# Designing a minibinder for an N-acetyltransferase

The target is an N-acetyltransferase from Actinomycetes.

Target sequence: MENEISVVDAKERSRYEALDADGNLMGFVDYALHPGVISFLHAETLPDFRGRGVAGRIAVQSLDDARALGLRVKPACPYYQDFLAKHTEYADLVDAQ

Starting binder sequence: QKKFTKEEIEDLIAVFAKLIRALLRERKKSKDPKEVSDVLRHILKSGLYVANNAKDKYKDDKELMKKVEEFKKFAYEVLKLINQ

A model of the two together, with the target as the first chain:
Amino acid sequence: MENEISVVDAKERSRYEALDADGNLMGFVDYALHPGVISFLHAETLPDFRGRGVAGRIAVQSLDDARALGLRVKPACPYYQDFLAKHTEYADLVDAQ
Amino acid sequence: QKKFTKEEIEDLIAVFAKLIRALLRERKKSKDPKEVSDVLRHILKSGLYVANNAKDKYKDDKELMKKVEEFKKFAYEVLKLINQ
Repeated sequence: MENEISVVDAKERSRYEALDADGNLMGFVDYALHPGVISFLHAETLPDFRGRGVAGRIAVQSLDDARALGLRVKPACPYYQDFLAKHTEYADLVDAQ
Repeated sequence: QKKFTKEEIEDLIAVFAKLIRALLRERKKSKDPKEVSDVLRHILKSGLYVANNAKDKYKDDKELMKKVEEFKKFAYEVLKLINQ
């Protein structure tokens, strides 16, 4: 049985949130928007939910959304920098410079 | 290699400063200030990453570099505080 992780874009808080089946916050990624750009600033997984793939689920959803919306991605946080280096399917979203 | 525009740098270092100040207040009240300090270290790393991007294209922009250096001074003071 897989642990349920629901990822939502909480636009009012400028962050993606991962929620469990009961609606508890498992983790989040703060972002900022500029014309045509999403910058990922800070990723956090709450202590009780570490080791369950939360940050990876948020990264996938947020990057899939960025592609669908035509946004370029600027990773300011170390988690996204590492994730994008390992997951080259998203390389086209990142500025070359 | 990701480069930020002037407007992005200004906005992002302001956002990071706000987050850092909020976490410093939380650290004072926290049952686990070490956990808050670990979060602060991650945010400081991200903020300094953005601030350091200014030197490549904007080193001659006096207004921007003043803000960048003020942010970096603040960030290093916070690092010193939480590493005591």

All structures and outcomes here are computed rather than measured, with each shift in binding reflecting how a structure prediction model scores that variant's interface.

## Helix 2 beside the target's His42 and Glu44

Design 1. The binder's Asp38, in helix 2, has no consistent contact with the target. What happens on changing aspartate 38 to arginine?

Result: Predicted binding is stronger, and this design becomes the baseline. Arg38 forms a salt bridge with target Glu44, although it also lies near the positive target Arg50. Elsewhere, binder Glu7 now rests against target His34, and binder Glu35 comes close to target Glu44. The new charge pair probably outweighs the repulsion between like charges.

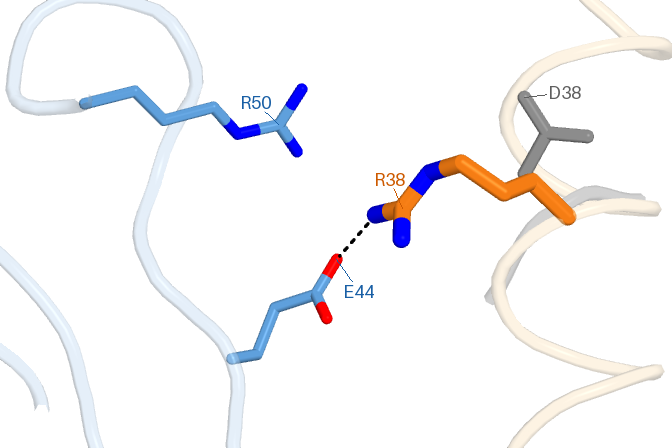
Aspartate 38 to arginine, with the old side chain in gray, the new one in orange, and target Glu44 and Arg50 in blue. These views use one predicted model apiece and draw its polar contacts as dashes; some don't hold up in repeat predictions, and the text doesn't count them.

Design 2. Further along helix 2, binder Ile43 lies against target His42. How does a change of isoleucine 43 to tyrosine fare?

Result: The change is predicted to be harmless but brings no clear gain, so the baseline keeps isoleucine. Tyr43 retains the contact with target His42 and reaches target Asp30 with a hydrogen bond. Other contacts shift, with binder Leu12 trading target Leu41 for Ser39. There seems to be room for a ring here, though gains and losses may cancel.

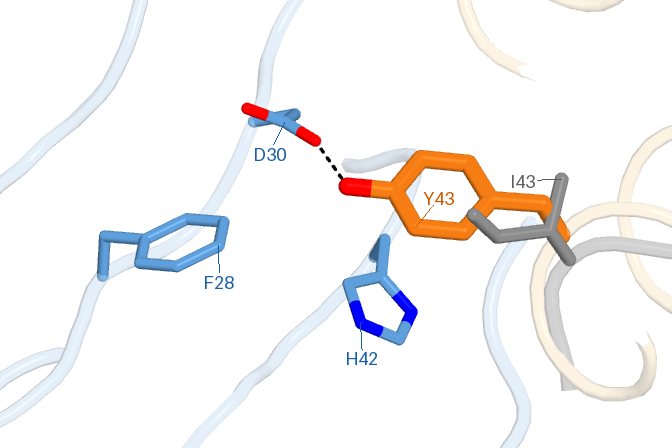
Isoleucine 43 to tyrosine, shown with target Phe28, Asp30 and His42.

## Charged contacts and the face of helix 2

Design 3. Binder Glu8, in helix 1, touches target His34 and forms a salt bridge with target Lys74, while binder Ile43 meets target His42. What follows from changing glutamate 8 to alanine together with isoleucine 43 to valine?

Result: This design is far less likely to bind, by the model, and neither change is kept. The binder cannot be placed reliably on the target. Losing the salt bridge is a plausible cause, but valine also offers less packing surface, and the two effects cannot be separated.

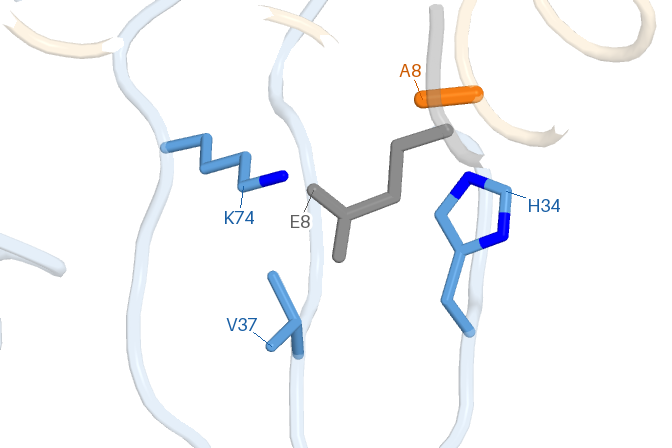
Glutamate 8 to alanine, shown with target His34, Val37 and Lys74.

Design 4. In the baseline, the binder's loop residue Lys2 touches target Asp95. Its helix 2 residue Glu35 pairs with target Arg50 while sitting near target Glu44. What if we change lysine 2 to tryptophan and glutamate 35 to isoleucine?

Result: The design is expected to be a weaker binder, and the baseline stands. Trp2 settles against target Pro75 and Val94, but Ile35 finds no lasting partner, and binder Glu7 leaves target His34. The lost salt bridge may cost more than the tryptophan adds, although neither change is tested alone.

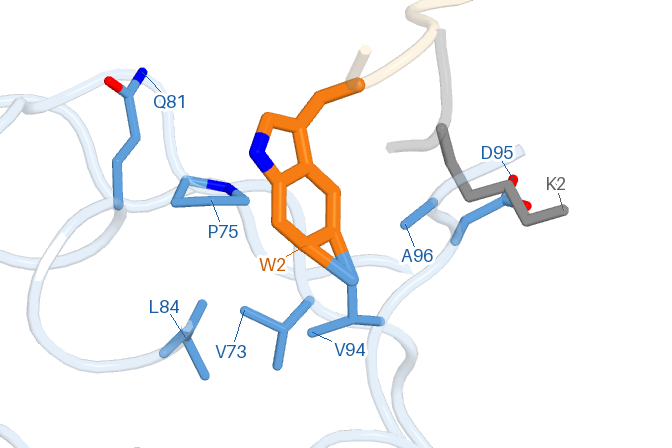
Lysine 2 to tryptophan, shown with target residues including Pro75, Val94 and Asp95.

Design 5. Binder Tyr49, in helix 2, sits against Ala76 in a target loop. What is the effect of changing tyrosine 49 to arginine?

Result: Predicted binding is much weaker, so tyrosine stays. The model gives no dependable arrangement of the complex. An aromatic ring probably covers the small, nonpolar alanine better than a flexible, charged side chain can.

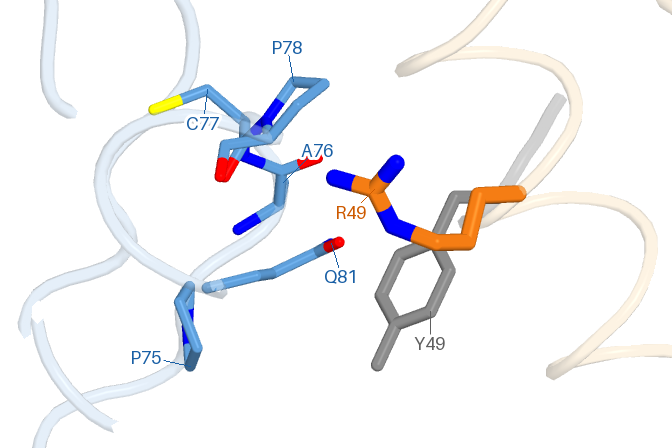
Tyrosine 49 to arginine, overlaid on the baseline's pose, with target Pro75, Ala76, Cys77, Pro78 and Gln81.

Design 6. Binder Glu35 has both an opposite charge, target Arg50, and a like charge, target Glu44, as neighbours. How does the model respond to changing glutamate 35 to lysine?

Result: The design is far inferior by the score and is set aside. Lys35 makes no stable contact, and the salt bridge from binder Arg38 to target Glu44 disappears, along with some helix 1 packing. A positive charge near both arginines may unsettle this patch. Together with design 4, this suggests that the pairing with target Arg50 matters.

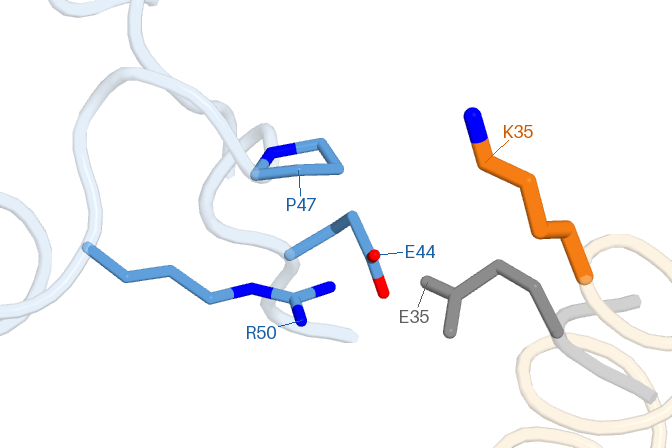
Glutamate 35 to lysine, shown with target Glu44, Pro47 and Arg50.

Design 7. Binder Ser46, in helix 2, hydrogen bonds to the backbone of target Leu41 and Ala76. What comes of changing serine 46 to isoleucine?

Result: The change is predicted to be very harmful and is dropped. No trustworthy placement of the binder emerges. Isoleucine has no hydroxyl to make those hydrogen bonds, and its branched side chain is probably too bulky so close to the target's backbone.

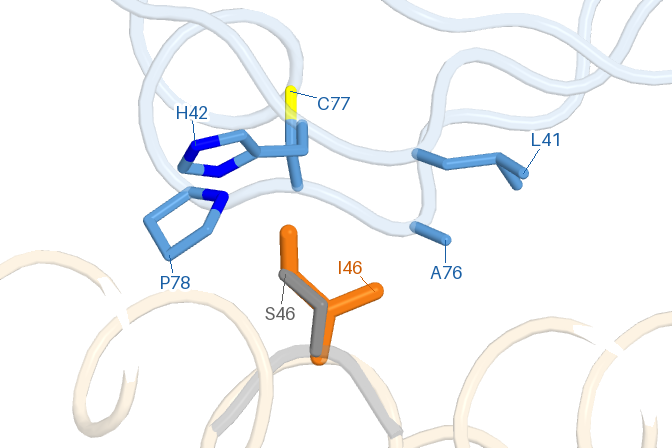
Serine 46 to isoleucine, overlaid on the baseline's pose, with target Leu41, His42, Ala76, Cys77 and Pro78.

## The binder's N-terminal loop and the target's Lys74

Design 8. The ring of binder Phe4 lies against target Lys74. What does changing phenylalanine 4 to aspartate do?

Result: This variant is expected to be a much weaker binder, and Phe4 remains. The complex is too uncertain for its contacts to be read. Aspartate might seem a natural partner for lysine, but much of a lysine side chain is hydrocarbon, and the ring probably supplies packing that a short acid cannot.

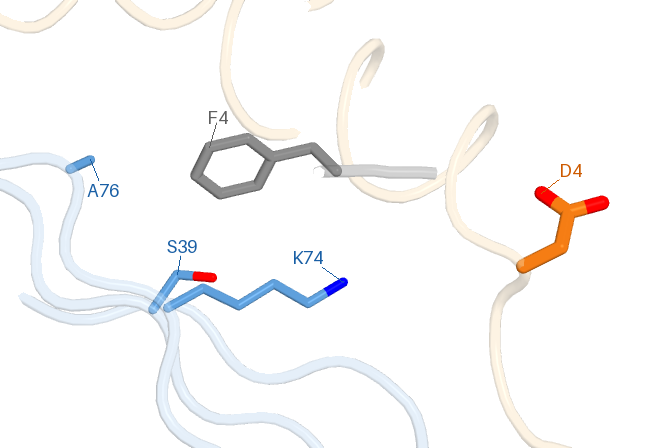
Phenylalanine 4 to aspartate, overlaid on the baseline's pose, with target Ser39, Lys74 and Ala76.

Design 9. In the same loop, binder Lys2 contacts target Asp95. How does changing lysine 2 to valine turn out?

Result: The design is superior by the score and becomes the baseline, carrying both Val2 and Arg38. Valine nestles against target Lys74 and Pro75. A compact nonpolar group likely suits the proline ring and the lysine's carbon chain, and it also removes a positive charge from near target Lys74.

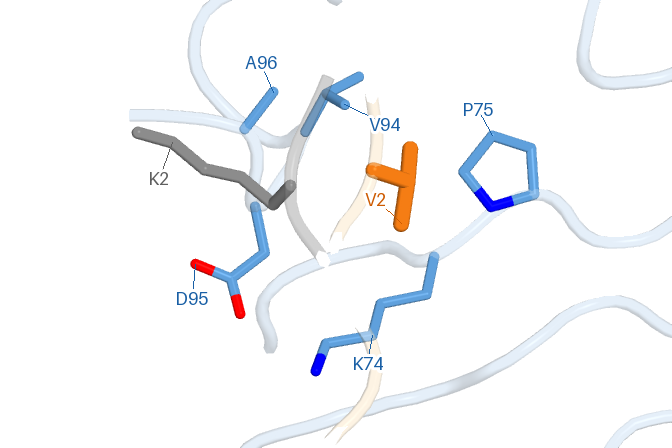
Lysine 2 to valine, shown with target Lys74, Pro75, Val94, Asp95 and Ala96.

Design 10. Binder Lys3 hydrogen bonds through its backbone to target Lys74, and binder Leu12, in helix 1, leans on target Leu41. What happens on changing lysine 3 to phenylalanine and leucine 12 to tryptophan?

Result: By the model, binding is far less likely, so both changes are discarded. The prediction settles on no convincing complex. Tryptophan may be too large for the space beside target Leu41, but the loop change could also be responsible.

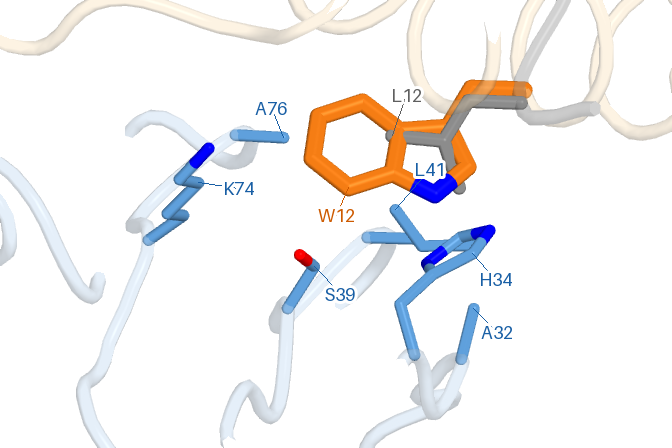
Leucine 12 to tryptophan, shown with target Ala32, His34, Ser39, Leu41, Lys74 and Ala76.

## Where the helices meet the target's strands

Design 11. Binder Val15, in helix 1, only grazes target Leu41. The binder's His42, in helix 2, is in faint contact with the target's His42 and Glu44. What is the effect of changing valine 15 to isoleucine and histidine 42 to glutamate?

Result: Together the changes are predicted to be helpful, and both enter the baseline. Ile15 lightly brushes target Ala32 and Leu41, while Glu42 sits near the like charge of target Glu44. These contacts do not explain the gain, and neither change can be credited alone.

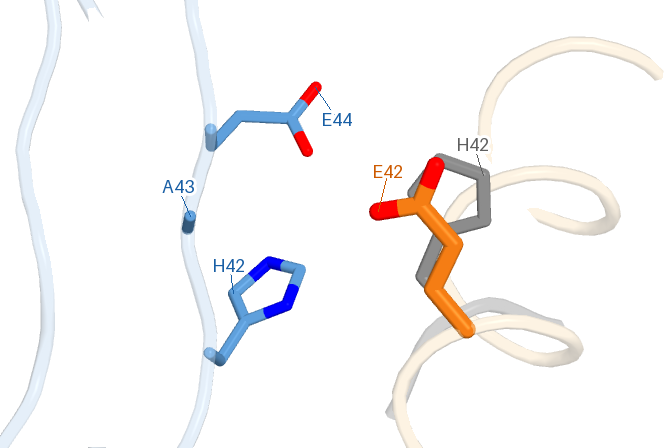
Binder histidine 42 to glutamate, shown with target His42, Ala43 and Glu44.

Design 12. Binder Leu12 makes a nonpolar contact with target Leu41. What if we change leucine 12 to phenylalanine?

Result: Predicted binding is weaker, and leucine is retained. Phe12 reaches target Ala32, His34 and Ser39 as well as Leu41, but binder Ser46 loses its hydrogen bond to the backbone of target Leu41. The larger ring may nudge helix 2 out of position, so broader contact at one site can carry a cost at another.

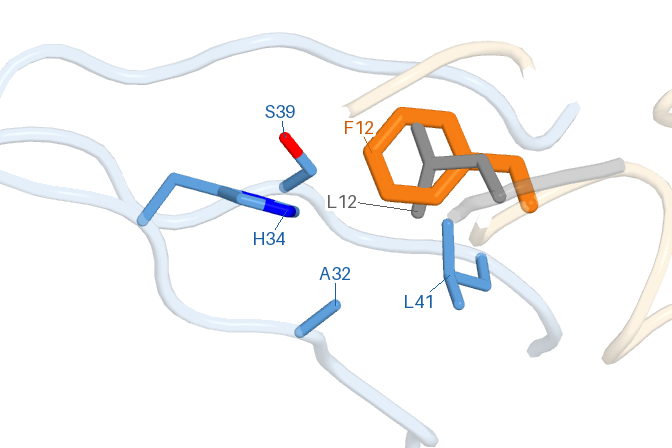
Leucine 12 to phenylalanine, shown with target Ala32, His34, Ser39 and Leu41.

Design 13. In the baseline, binder Ser46 still hydrogen bonds to the target's backbone at Leu41 and Ala76. How does changing serine 46 to leucine fare?

Result: By the score, this design is far inferior, and serine stays. Leu46 only skims target Leu41, Ala76, Cys77 and Pro78, and binder Tyr49 comes away from target Ala76. As with isoleucine, a larger nonpolar side chain seems unable to replace the hydrogen bonds and may hold the surfaces apart.

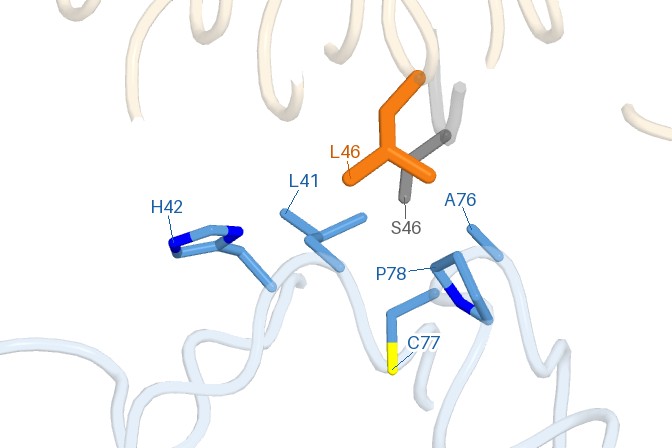
Serine 46 to leucine, shown with target Leu41, His42, Ala76, Cys77 and Pro78.

Design 14. Binder Leu12 rests on target Leu41, with the target's polar His34 and Ser39 nearby. What follows from changing leucine 12 to aspartate?

Result: The design is less likely to bind, by the model, and is not carried forward. Asp12 hydrogen bonds to target His34 and Ser39 and still touches Leu41, while binder Val50 gains contact with target Ala76. However, binder Glu7 loses its packing against target His34, and binder Asp11 its hydrogen bond. The new acid may compete for that histidine, and partly burying a charge is probably costly.

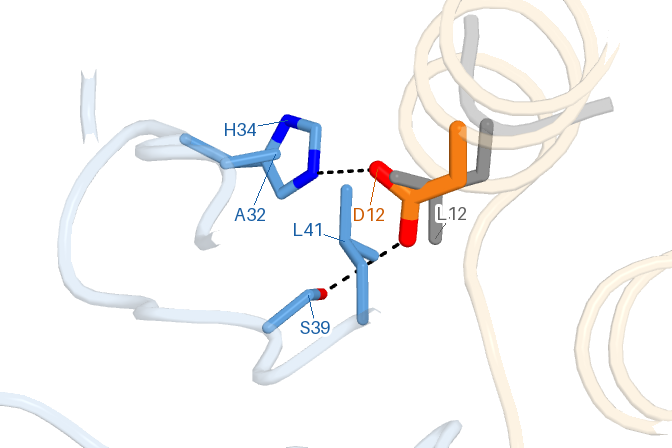
Leucine 12 to aspartate, shown with target Ala32, His34, Ser39 and Leu41.

Design 15. Binder Glu8 contacts target His34 and pairs with target Lys74, while binder Ile15 just reaches target Ala32 and Leu41. What comes of changing glutamate 8 to lysine and isoleucine 15 to tryptophan?

Result: A much weaker binder is expected, so the baseline is unchanged. The model cannot position this variant with confidence. Lys8 would face a like charge in target Lys74, and Trp15 may crowd the target's strands. Either or both could account for the drop.

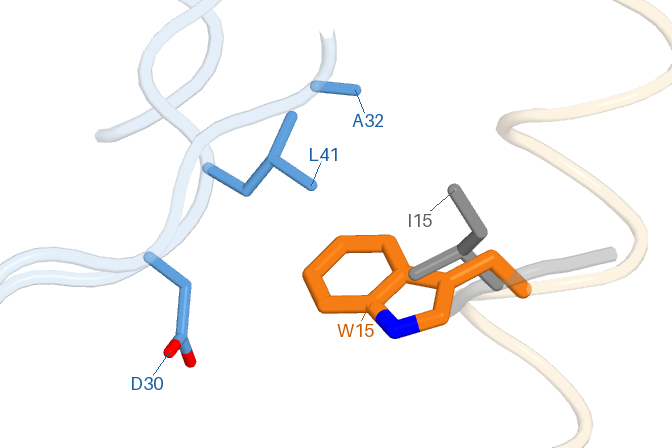
Isoleucine 15 to tryptophan, overlaid on the baseline's pose, with target Asp30, Ala32 and Leu41.

Design 16. Binder Glu7, in helix 1, lies against target His34. What does changing glutamate 7 to lysine do?

Result: Predicted binding is about the same, and the baseline keeps glutamate. Lys7 makes only glancing contact with target His34. Tolerance of a reversed charge suggests that this position contributes little.

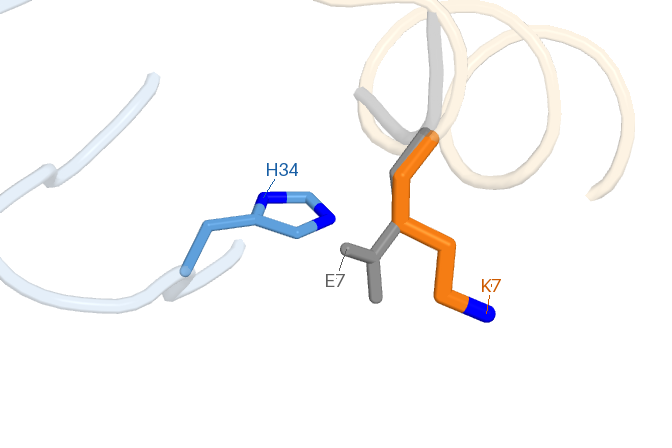
Glutamate 7 to lysine, shown with target His34.

## The whole interface

Design 11 is the best overall, with predicted binding far stronger than that of the start. It carries four changes: lysine 2 to valine, valine 15 to isoleucine, aspartate 38 to arginine and histidine 42 to glutamate.

Final binder sequence: QVKFTKEEIEDLIAIFAKLIRALLRERKKSKDPKEVSRVLREILKSGLYVANNAKDKYKDDKELMKKVEEFKKFAYEVLKLINQ

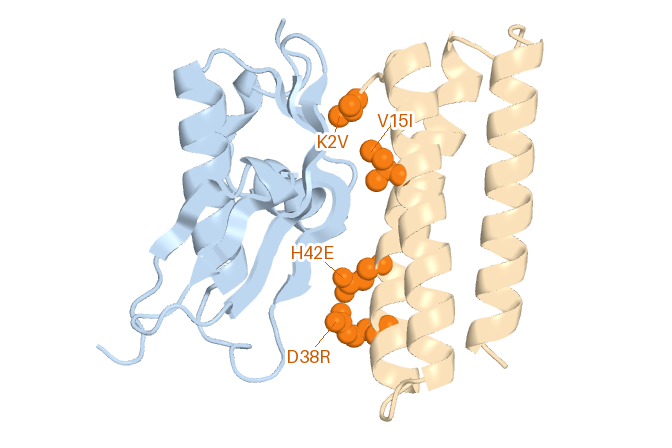
The final complex, with the target in pale blue, the binder in pale orange, and side chains that differ from the start as orange spheres.

In the binder's N-terminal loop, the predictions favor nonpolar packing around target Lys74 and Pro75, supplied by valine at position 2 and phenylalanine at 4. In helix 1, they favor leucine at 12 against target Leu41, which binder Phe16 also contacts. Glutamate at 8 appears worth keeping for its salt bridge to target Lys74, though it is only changed alongside other residues.

In helix 2, the predictions favor a small hydrogen-bonding serine at 46 and tyrosine at 49 over target Ala76. They also favor complementary charges, with binder Glu35 facing target Arg50 and binder Arg38 facing target Glu44. Binder Ile15 and Glu42 are supported only as a pair, while positions 7 and 43 tolerate lysine and tyrosine respectively.

By the model, the changes to avoid in the binder are bulky nonpolar residues at 46, charged replacements for the rings at 4 and 49, a positive charge at 35, and an aromatic or acidic side chain at 12.